How does an antibody grip a small helical surface where greasy side chains sit right beside acids and bases? The oily patches call for close, water-free packing, while the charged groups call for partners of opposite charge or for hydrogen bonds, and a side chain that suits one can offend the other. That is the problem posed by a DNA binding domain-containing protein from Actinomadura, here met by an antibody Fv with a heavy and a light chain. Every structure and every effect on binding described below is computed, not measured.

Target sequence: MPDHLDVPASMRMFTVEEAMSLLKLGRNTIFEEIRARRLRSVKRGRSRRIPGSAIAEYIALLEHETEVAA
Starting antibody, heavy then light chain: VH: EVQLVESGGGLVQPGGSLRLSCAASGFTDSDDDYHWVRQAPGKGLEWVAGINPSSGTTYYADSVKGRFTISADTSKNTAYLQMNSLRAEDTAVYYCARVSFSSLPIFSYWGQGTLVTVSS VL: DIQMTQSPSSLSASVGDRVTITCRASQDISKFLAWYQQKPGKAPKLLISWAVILESGVPSRFSGSGSGTDFTLTISSLQPEDFATYYCQQFFTNSWTFGQGTKVEIK

A model of the two together, with the target as the first chain:
């Protein structure tokens, strides 16, 4: 994989652990959101990666849900 | 305790050189990126340079490209900024900053800065 | 480079006021924006990442909003310790530009 400094942040790939830290969520929650197709991920062999654009999309989804919650 | 300590600032004439150091301690991941961010007196923040210590990949702002060189020595947990051909507009407090948990330059940790004054 | 323009450049407010600071990017940067607070003589401190995520230890009176080109930092009830200059910063491209800052003064 290219070095993270060499690519735009939206195209960068993050580990589950990195996503946990960035989103301030637990591991179980991350996997629940992936299974629900709310957090997009890519699996390469045994490795799962979360694109930067997926993190941004997920945050926007949460904001929308807060705005329309009832 | 996580800490970043900058050193090497001082007074230098235009055209001169200085080497800044940023010593890191208490970090669990020695491969986290180092960055330099500067602030001219009374002005805002300006990103200057960054390095990924494990890959050696470096990035520079256009304003310093060709004059400044960032480097890192992971065995010493230290990053360096070699500043050559200094100009008056390089006068600033230079902060060392590090990212948290990822390679994105979201600067979670900052040193207290070292002053560089470029004046005749 | 992506230009980041903050407004206002400075403001004065009383303790308890709601304060709003805006940041505009010259192109769509999605959620790739951070906010920093800097008190005089001190290094900057990260407040908010990804436009909206509050850093640990940051008081809940701080909040961020926005996506794309227009972003807002809000302090819901200004406190004396909030006297500082605030900067936005994009991390969408490798130039990582900061806004010019907004100085908040307490009356």
């Amino acid at each position: 994989m290219p070095d993270h400094l060499d690519v735009p942040a939206s195209m960068r790939m993050f580990t589950v652990e990195e996503a946990m830290s960035l989103l301030k969520l637990g591991r179980n929650t991350i996997f629940e959101e992936i299974r629900a197709r709310r957090l997009r991920s890519v699996k390469r062999g045994r490795s799962r990666r979360i694109p930067g654009s997926a993190i941004a999309e997920y945050i926007a989804l949460l904001e929308h849900e807060t705005e329309v919650a009832a | 305790e996580v800490q970043l300590v900058e050193s090497g600032g001082g007074l230098v004439q235009p055209g001169g050189s200085l080497r800044l150091s940023c010593a890191a301690s208490g970090f669990t991941d020695s491969d986290d990126d180092y960055h330099w961010v500067r602030q001219a007196p009374g002005k805002g923040l300006e990103w200057v340079a960054g390095i990924n210590p494990s890959s050696g990949t470096t990035y520079y702002a256009d304003s310093v490209k060709g004059r400044f060189t960032i480097s890192a020595d992971t065995s010493k947990n230290t990053a360096y900024l070699q500043m050559n051909s200094l100009r008056a507009e390089d006068t600033a407090v230079y902060y060392c900053a590090r990212v948290s948990f990822s390679s994105l330059p979201i600067f979670s940790y900052w040193g207290q800065g070292t002053l560089v004054t470029v004046s005749s | 480079d992506i230009q980041m323009t903050q407004s206002p450049s400075s403001l004065s407010a009383s303790v308890g006021d709601r304060v709003t600071i805006t940041c505009r990017a010259s192109q769509d940067i999605s959620k790739f924006l951070a906010w920093y607070q800097q008190k005089p003589g001190k290094a900057p401190k990260l407040l908010i990442s990804w436009a909206v995520i509050l850093e640990s230890g940051v008081p809940s009176r701080f909040s961020g909003s926005g996506s794309g080109t227009d972003f807002t930092l809000t302090i819901s009830s200004l406190q004396p310790e909030d006297f500082a200059t605030y900067y936005c910063q994009q991390f969408f491209t490798n130039s990582w530009t900061f806004g010019q800052g907004t100085k908040v003064e307490i009356k």

How does the starting antibody sit on this surface? Residues are numbered sequentially along each chain. In the model, heavy Asp33, Asn52, Ser55 and Tyr59 meet the target's N-terminal stretch, His4 to Asp6 and nearby Asp3. Heavy Ser103 and Leu104 reach towards Arg12 and Phe14. Light Phe32, Trp50 and Ile53 cover a greasy area around Leu22, Ala56 and Ile59, while light Lys31 pairs with the target's Glu63. This antibody is the first template; each variant is compared with the template of its moment.

What if heavy Ser102, in CDR-H3, and light Ile53, in CDR-L2, each change modestly, through S102T and I53V?
Prediction: the modelled interaction gets weaker, and the template stays as it is. Before the swaps, Ser102 makes only slight contact with the target's Phe14, Glu18 and Leu22, while Ile53 packs against Leu23, Lys24 and Ile59. Afterwards, neither new side chain has a position the model can settle on. Valine's smaller greasy surface may contribute, but the two swaps are not separated.

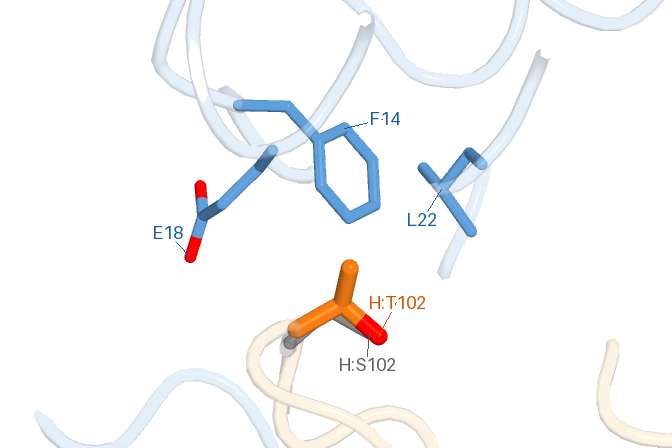
Heavy S102T, with the old side chain in gray, the new one in orange and target residues Phe14, Glu18 and Leu22 in blue. Only one of the repeated predictions is pictured each time, with dashes for its possible hydrogen bonds; some don't hold up in repeat predictions, and the text doesn't count them.

What if two acids in heavy CDR-H1 go at once, through D31S and D33I?
Prediction: the modelled interaction gets stronger, and both swaps enter the template. Asp31 has no steady contact before or after. Asp33 hydrogen-bonds to the target's His4 and packs on His4 and Leu5; Ile33 keeps only the Leu5 packing. Across the interface, light Phe91 now packs on Ala9, light Asn94 on Pro8, and the backbone of light Phe92 hydrogen-bonds to Ser10, though heavy Ser103 leaves His4 and light Trp96 leaves Leu5. A greasy isoleucine probably suits Leu5 better than a charged aspartate does, but the share of D31S is unknown.

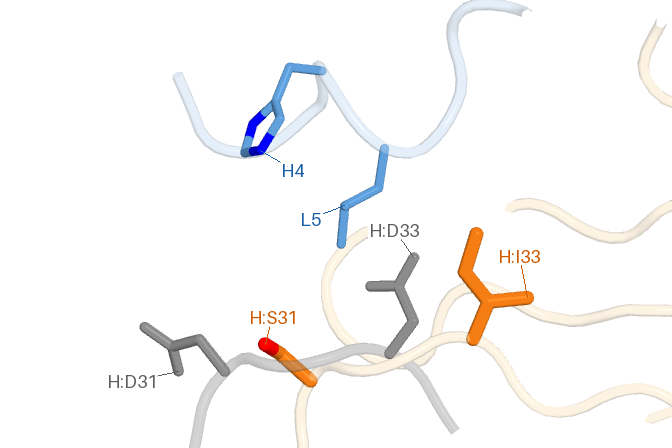
Heavy D33I and D31S, shown with target residues His4 and Leu5.

What if heavy Ser55, in CDR-H2, gains a negative charge through S55D?
Prediction: the modelled interaction gets much weaker, so the template is kept. Ser55 only grazes the target's Asp6, and Asp55 has no steady contact at all. On the light chain, Phe92 loses both its backbone hydrogen bond to Ser10 and its packing there, and Asn94 comes off Pro8. The likely reason is repulsion: the new acid faces a region that already holds Asp3 and Asp6.

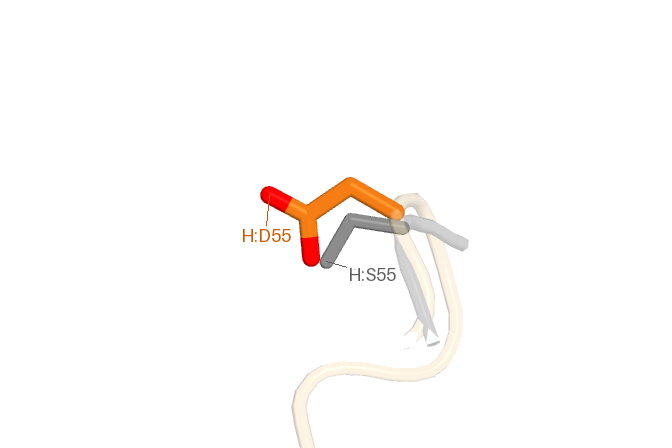
Heavy S55D, with the old binder laid onto the new pose; no target residue is close enough to be drawn.

What if light Trp50, in CDR-L2, gives way to a polar side chain through W50Q?
Prediction: the modelled interaction becomes much weaker, and the template does not change. Trp50 packs across the target's Leu22, Ile55, Ala56 and Ile59. Gln50 has no settled position in the model. Glutamine is smaller and polar, so it probably cannot replace the broad greasy face that tryptophan offers these four residues.

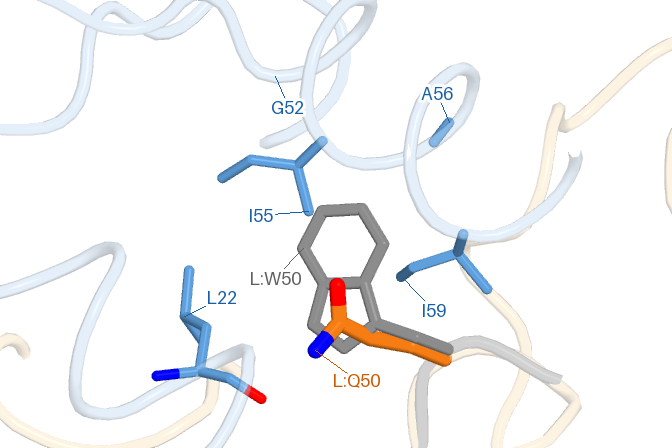
Light W50Q, laid onto the earlier design's pose, with target residues Leu22, Gly52, Ile55, Ala56 and Ile59.

What if heavy Ser103, in CDR-H3, becomes acidic through S103D?
Prediction: the modelled interaction is about as strong as before, and the template stands. Ser103 hydrogen-bonds to the target's Arg12 through its backbone; Asp103 forms a salt bridge with Arg12 but also sits near Glu18, which has the same charge. The whole pose shifts, with light Val52 now on Glu63, and light Phe92 trading its Ser10 contacts for Pro8 packing and a backbone-to-backbone hydrogen bond with Ala9. Light Phe91 loses Ala9. Attraction to Arg12 and repulsion from Glu18 may roughly cancel.

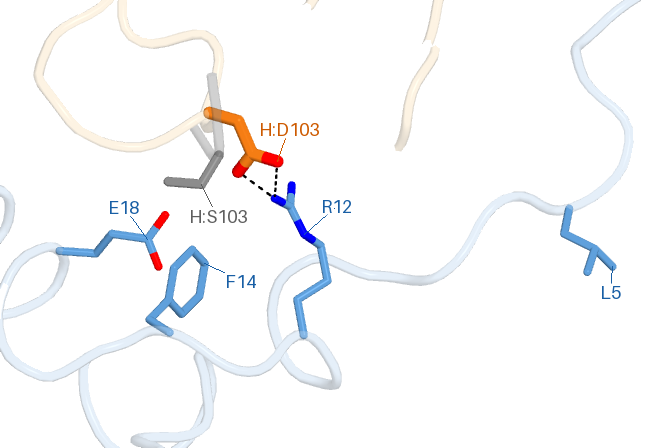
Heavy S103D, shown with target residues Leu5, Arg12, Phe14 and Glu18.

What if light Phe32, in CDR-L1, loses its ring through F32M?
Prediction: a much weaker modelled interaction, and no change to the template. Phe32 packs on the target's Ala9, Ser10 and Gly52, whereas Met32 has no position the model can pin down. Methionine is also greasy, so greasiness alone does not seem to be enough; the flat aromatic ring is the plain difference and the likely reason.

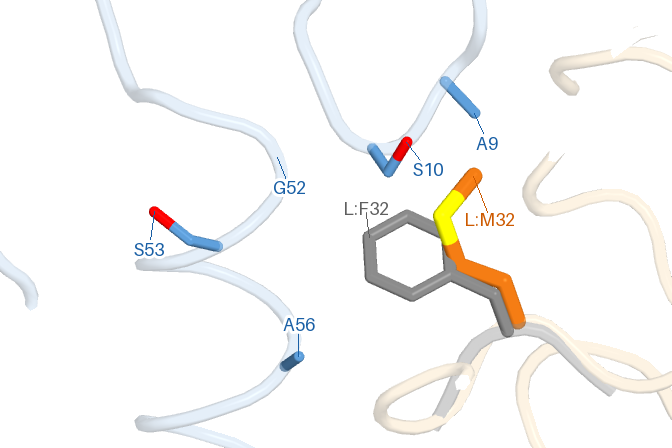
Light F32M, laid onto the earlier design's pose, with target residues Ala9, Ser10, Gly52, Ser53 and Ala56.

What if heavy Leu104, in CDR-H3, is exchanged for another greasy side chain through L104M?
Prediction: the modelled interaction holds level, and the template remains the same. Leu104 packs on the target's Leu22; Met104 lies slightly against Leu5 and Arg12 instead. Leucine and methionine are close in size and greasiness, which may be why the change in contacts costs so little.

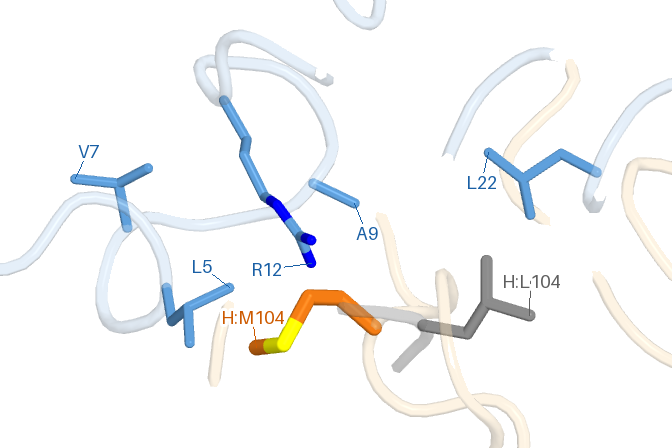
Heavy L104M, shown with target residues Leu5, Val7, Ala9, Arg12 and Leu22.

What if the same ring is lost from light CDR-L1 while its neighbor turns greasy, through F32M together with S30V?
Prediction: the modelled interaction gets weaker, and neither swap is kept. Ser30 scarcely meets the target's Ala56, and Val30 packs on it properly. Met32 holds the same neighbors as Phe32, namely Ala9, Ser10 and Gly52, and heavy Asn52 even gains a hydrogen bond to Asp3. The contacts therefore do not explain the loss. Since F32M also weakens the prediction by itself, the missing ring is the likelier culprit, but S30V is not tested alone.

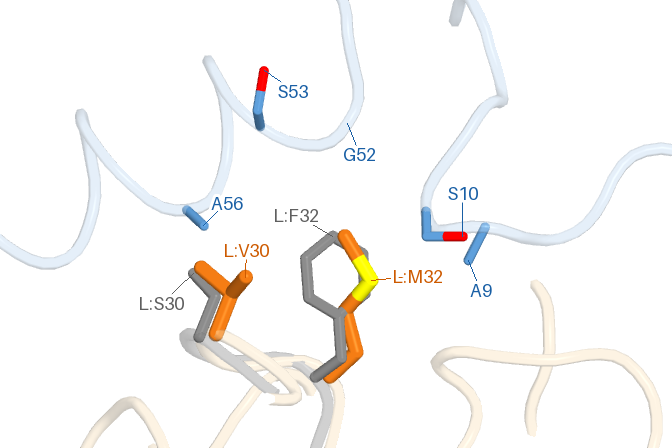
Light F32M and S30V, shown with target residues Ala9, Ser10, Gly52, Ser53 and Ala56.

What if heavy CDR-H3 trades an aromatic ring for a positive charge and loses a hydroxyl beside it, through F101R and S102A?
Prediction: the modelled interaction gets stronger, and the template takes both swaps. Phe101 packs on the target's Glu18, yet Arg101 shows no steady contact. Ala102 lightly meets Glu18, where Ser102 has no steady partner, and heavy Asn52 gains a hydrogen bond to Asp3. These contacts account for the gain only in part. Arginine's charge is opposite to that of nearby Glu18, which may help, but the two swaps cannot be told apart.

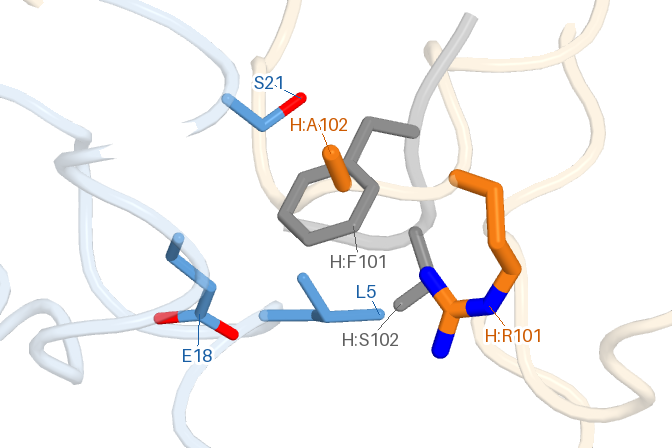
Heavy F101R and S102A, shown with target residues Leu5, Glu18 and Ser21.

What if CDR-H2 and CDR-H3 of the heavy chain gain opposite charges, through S55E and S103R?
Prediction: the modelled interaction gets weaker, leaving the template as it was. Ser55 now hydrogen-bonds to the target's Asp6; Glu55 gives that up and packs on His4. At position 103 the backbone hydrogen bond to Arg12 survives the swap, while heavy Asn52 loses its bond to Asp3. Acid near acid at position 55 is a probable cause, though an arginine placed near Arg12 could also hurt, and the pair is not separated.

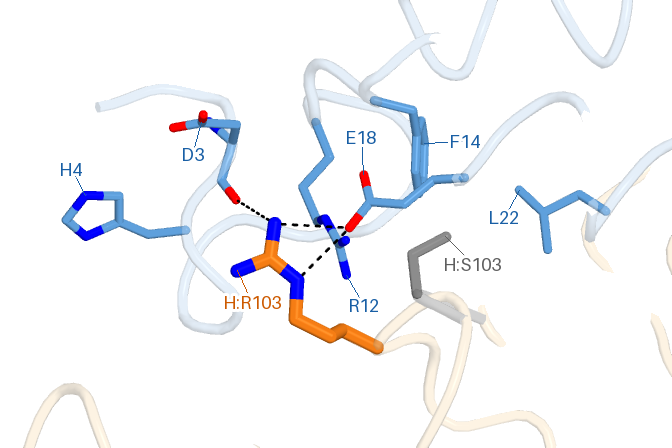
Heavy S103R, shown with target residues Asp3, His4, Arg12, Phe14, Glu18 and Leu22.

What if heavy Tyr59, in CDR-H2, becomes a larger aromatic through Y59W?
Prediction: the modelled interaction gets stronger, and the swap joins the template. Tyr59 both hydrogen-bonds to and packs on the target's Asp6, whereas Trp59 only packs there. The backbone hydrogen bond from heavy Ser103 to Arg12 also goes. The gain comes despite fewer polar contacts, so tryptophan's larger aromatic surface is the likely benefit.

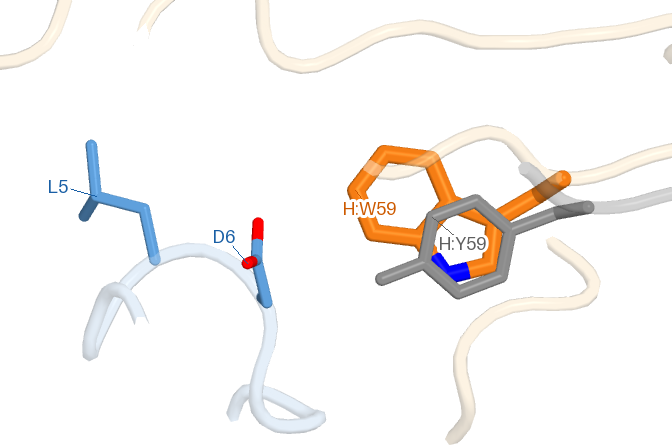
Heavy Y59W, shown with target residues Leu5 and Asp6.

What if S55D in heavy CDR-H2 is combined with I106T in CDR-H3?
Prediction: the modelled interaction gets weaker, and the template goes on without either swap. Ser55 loses its hydrogen bond to the target's Asp6 on becoming Asp55, which finds no steady partner. Position 106 has none before or after. Heavy Arg101 gains a salt bridge with Glu18 and heavy Leu104 packs on Arg12, but heavy Asn52 loses Asp3. Repulsion between acids again fits, as S55D weakens the prediction alone too; the part played by I106T is not visible here.

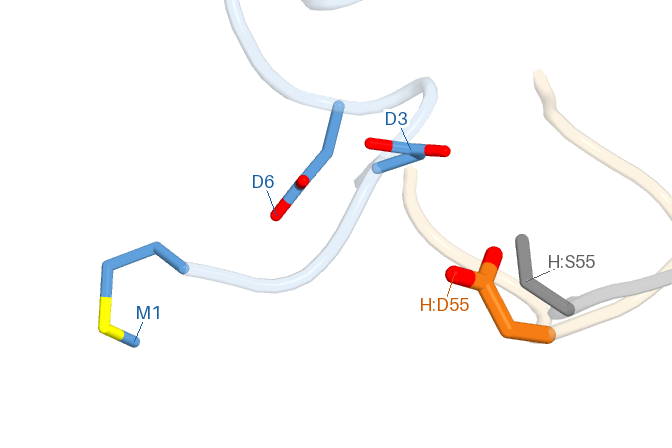
Heavy S55D, shown with target residues Met1, Asp3 and Asp6.

What if heavy Ser103 is given a ring through S103H?
Prediction: the modelled interaction is essentially unchanged, and so is the template. Ser103 brushes the target's Ser21 and Leu22, and His103 brushes Ser21 alone. With so little contact on either side of the swap, the side chain here probably has little to win or lose.

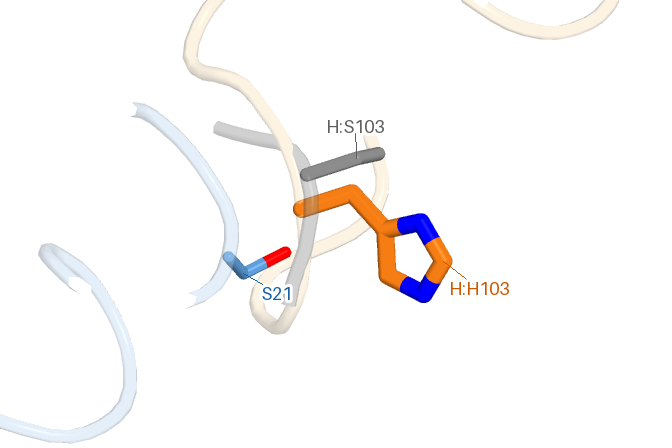
Heavy S103H, shown with target residue Ser21.

What if I106T, in heavy CDR-H3, is made by itself?
Prediction: the modelled interaction gets stronger, and Thr106 enters the template. Neither isoleucine nor threonine has a steady contact with the target, so the contacts offer no explanation. The result does suggest that, in the earlier pairing, the harm came from S55D.

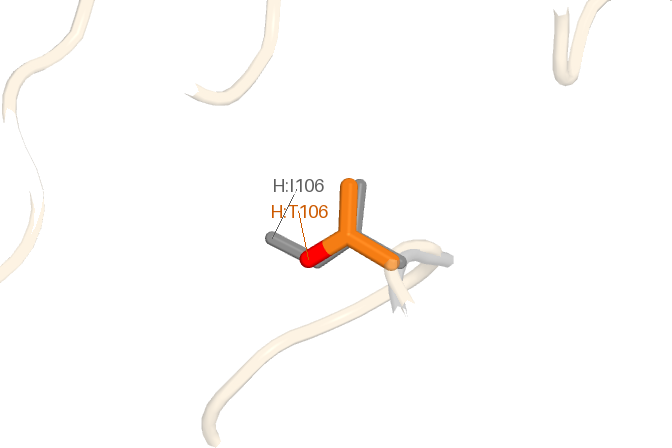
Heavy I106T; no target residue is close enough to be drawn.

What if heavy CDR-H2 takes a positive charge while light CDR-L2 loses its large ring, through T57R and W50V?
Prediction: the modelled interaction gets weaker, and the template keeps its threonine and tryptophan. Thr57 hydrogen-bonds to and packs on the target's Asp6; Arg57 only packs. Trp50 covers Phe14, Leu22, Ile55, Ala56 and Ile59, but Val50 reaches just Leu22 and Ile59. Light Val52 picks up Ile59 and light Glu55 a salt bridge with Lys24, while light Phe32 leaves Ala56 and light Ile53 leaves Ile59. Valine is greasy but much smaller, a likely reason for the loss, though T57R may share in it.

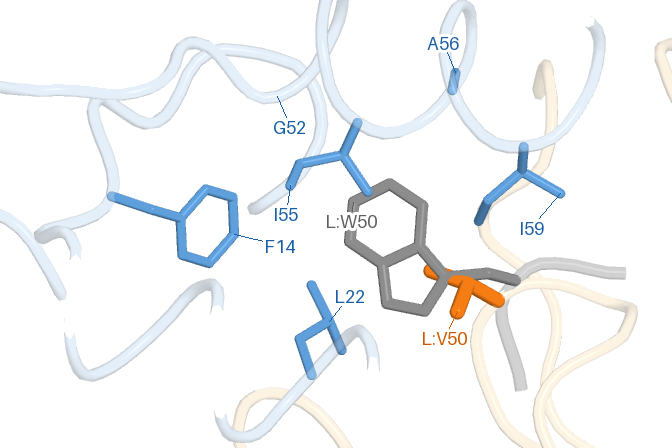
Light W50V, shown with target residues Phe14, Leu22, Gly52, Ile55, Ala56 and Ile59.

What if T57R, in heavy CDR-H2, stands alone?
Prediction: the modelled interaction is neither clearly stronger nor clearly weaker, and the template retains Thr57. The hydrogen bond to the target's Asp6 goes and the packing on it stays. Arginine's attraction to an acid may offset the lost bond. This result also points to W50V as the main source of the weakening in the paired variant.

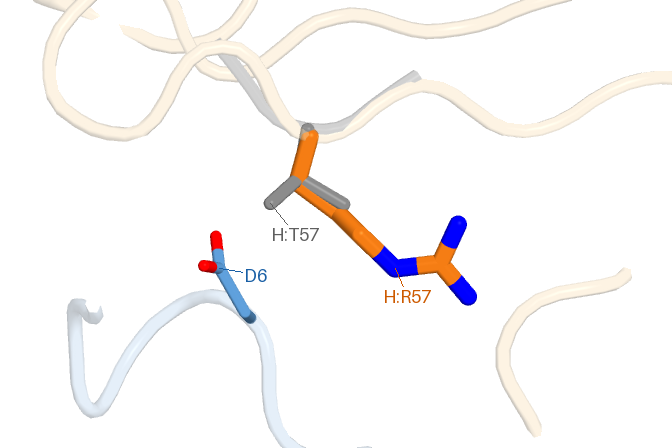
Heavy T57R, shown with target residue Asp6.

What if heavy Ala102, in CDR-H3, regains its hydroxyl through A102S?
Prediction: the modelled interaction stays level, and Ala102 stays in the template. The alanine's backbone hydrogen-bonds to the target's Ser21; with serine, only light contact with Ser21 and Leu22 remains. Both side chains are small, which may be why the choice matters little.

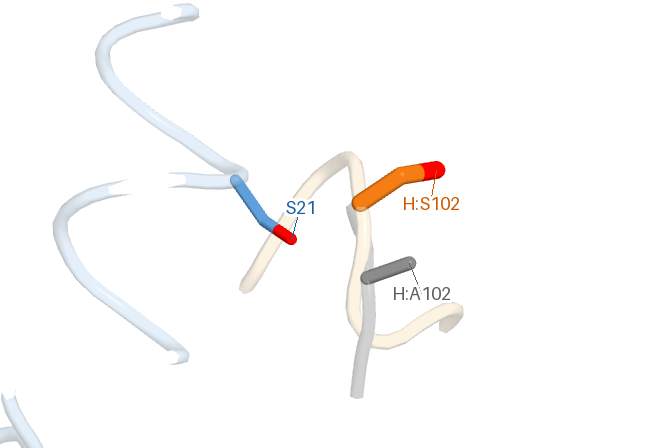
Heavy A102S, shown with target residue Ser21.

What if two heavy-chain residues both become histidine, through W59H in CDR-H2 and R101H in CDR-H3?
Prediction: the modelled interaction gets weaker, and the template is left alone. Trp59 packs on the target's Asp6, but His59 merely grazes Leu5. Arg101 holds salt bridges with Asp3 and Glu18 and packs on Leu5; His101 has one hydrogen bond, to Ser21. Heavy Asn52 and Ser55 both lose Asp6, heavy Ile33 moves from Leu5 to Asp3 and His4, and heavy His35 gains a hydrogen bond to His4. Histidine is smaller than tryptophan and less reliably charged than arginine, so either swap could be to blame.

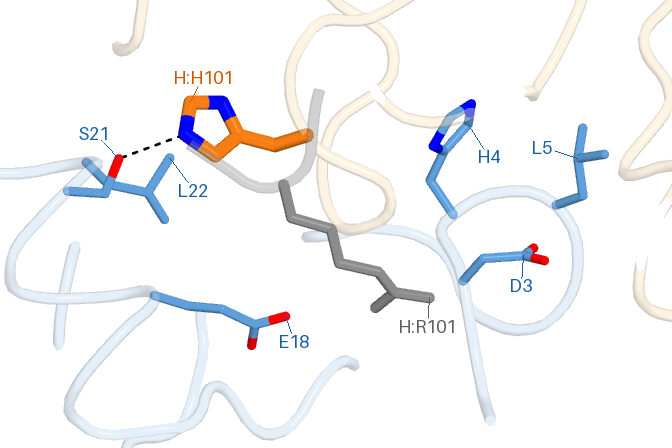
Heavy R101H, shown with target residues Asp3, His4, Leu5, Glu18, Ser21 and Leu22.

Which antibody comes out best? It is the last template, with D31S, D33I, Y59W, F101R, S102A and I106T, all in the heavy chain. Its modelled interaction is much stronger than that of the starting antibody.

Final antibody, heavy then light chain: VH: EVQLVESGGGLVQPGGSLRLSCAASGFTDSSDIYHWVRQAPGKGLEWVAGINPSSGTTWYADSVKGRFTISADTSKNTAYLQMNSLRAEDTAVYYCARVSRASLPTFSYWGQGTLVTVSS VL: DIQMTQSPSSLSASVGDRVTITCRASQDISKFLAWYQQKPGKAPKLLISWAVILESGVPSRFSGSGSGTDFTLTISSLQPEDFATYYCQQFFTNSWTFGQGTKVEIK

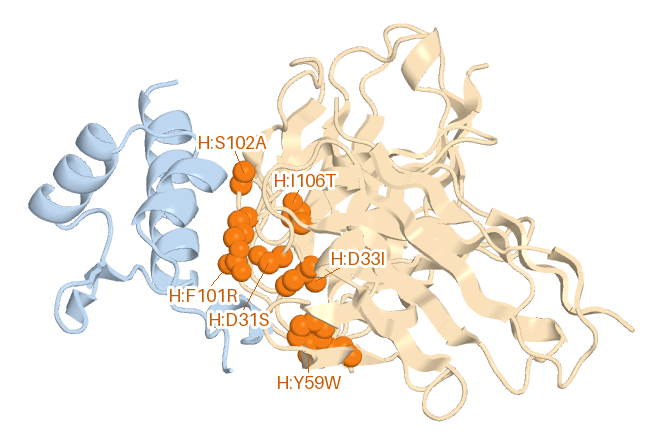
The whole final complex, with the target in pale blue, the binder in pale orange and the side chains that differ from the start as orange spheres.

What does this target want from a binder? The predictions favor large aromatic side chains on the light chain's greasy side. Position 50 wants tryptophan over Leu22, Ile55, Ala56 and Ile59: glutamine fails clearly, and valine probably does too. Position 32 wants phenylalanine, since methionine weakens the prediction both alone and beside S30V.

On the heavy chain, the acids Asp3, Asp6 and Glu18 set the terms. Position 55 is best left as a small, neutral serine; aspartate is harmful there, and glutamate is suspect. Position 59 favors tryptophan over tyrosine, and arginine at 101 can pair with Asp3 and Glu18, although its gain arrives together with S102A. The histidines at 59 and 101 are tried only as a pair, so their separate costs stay open. Isoleucine at 33 suits Leu5, with the caveat that D31S comes with it.

Other positions are forgiving. Position 103 accepts serine, aspartate or histidine, position 104 leucine or methionine, position 57 threonine or arginine, and position 102 alanine or serine. Threonine at 106 helps for reasons the contacts do not show. Above all, the predictions advise against adding acids beside Asp3 and Asp6, and against shrinking the aromatic side chains that cover the greasy patch.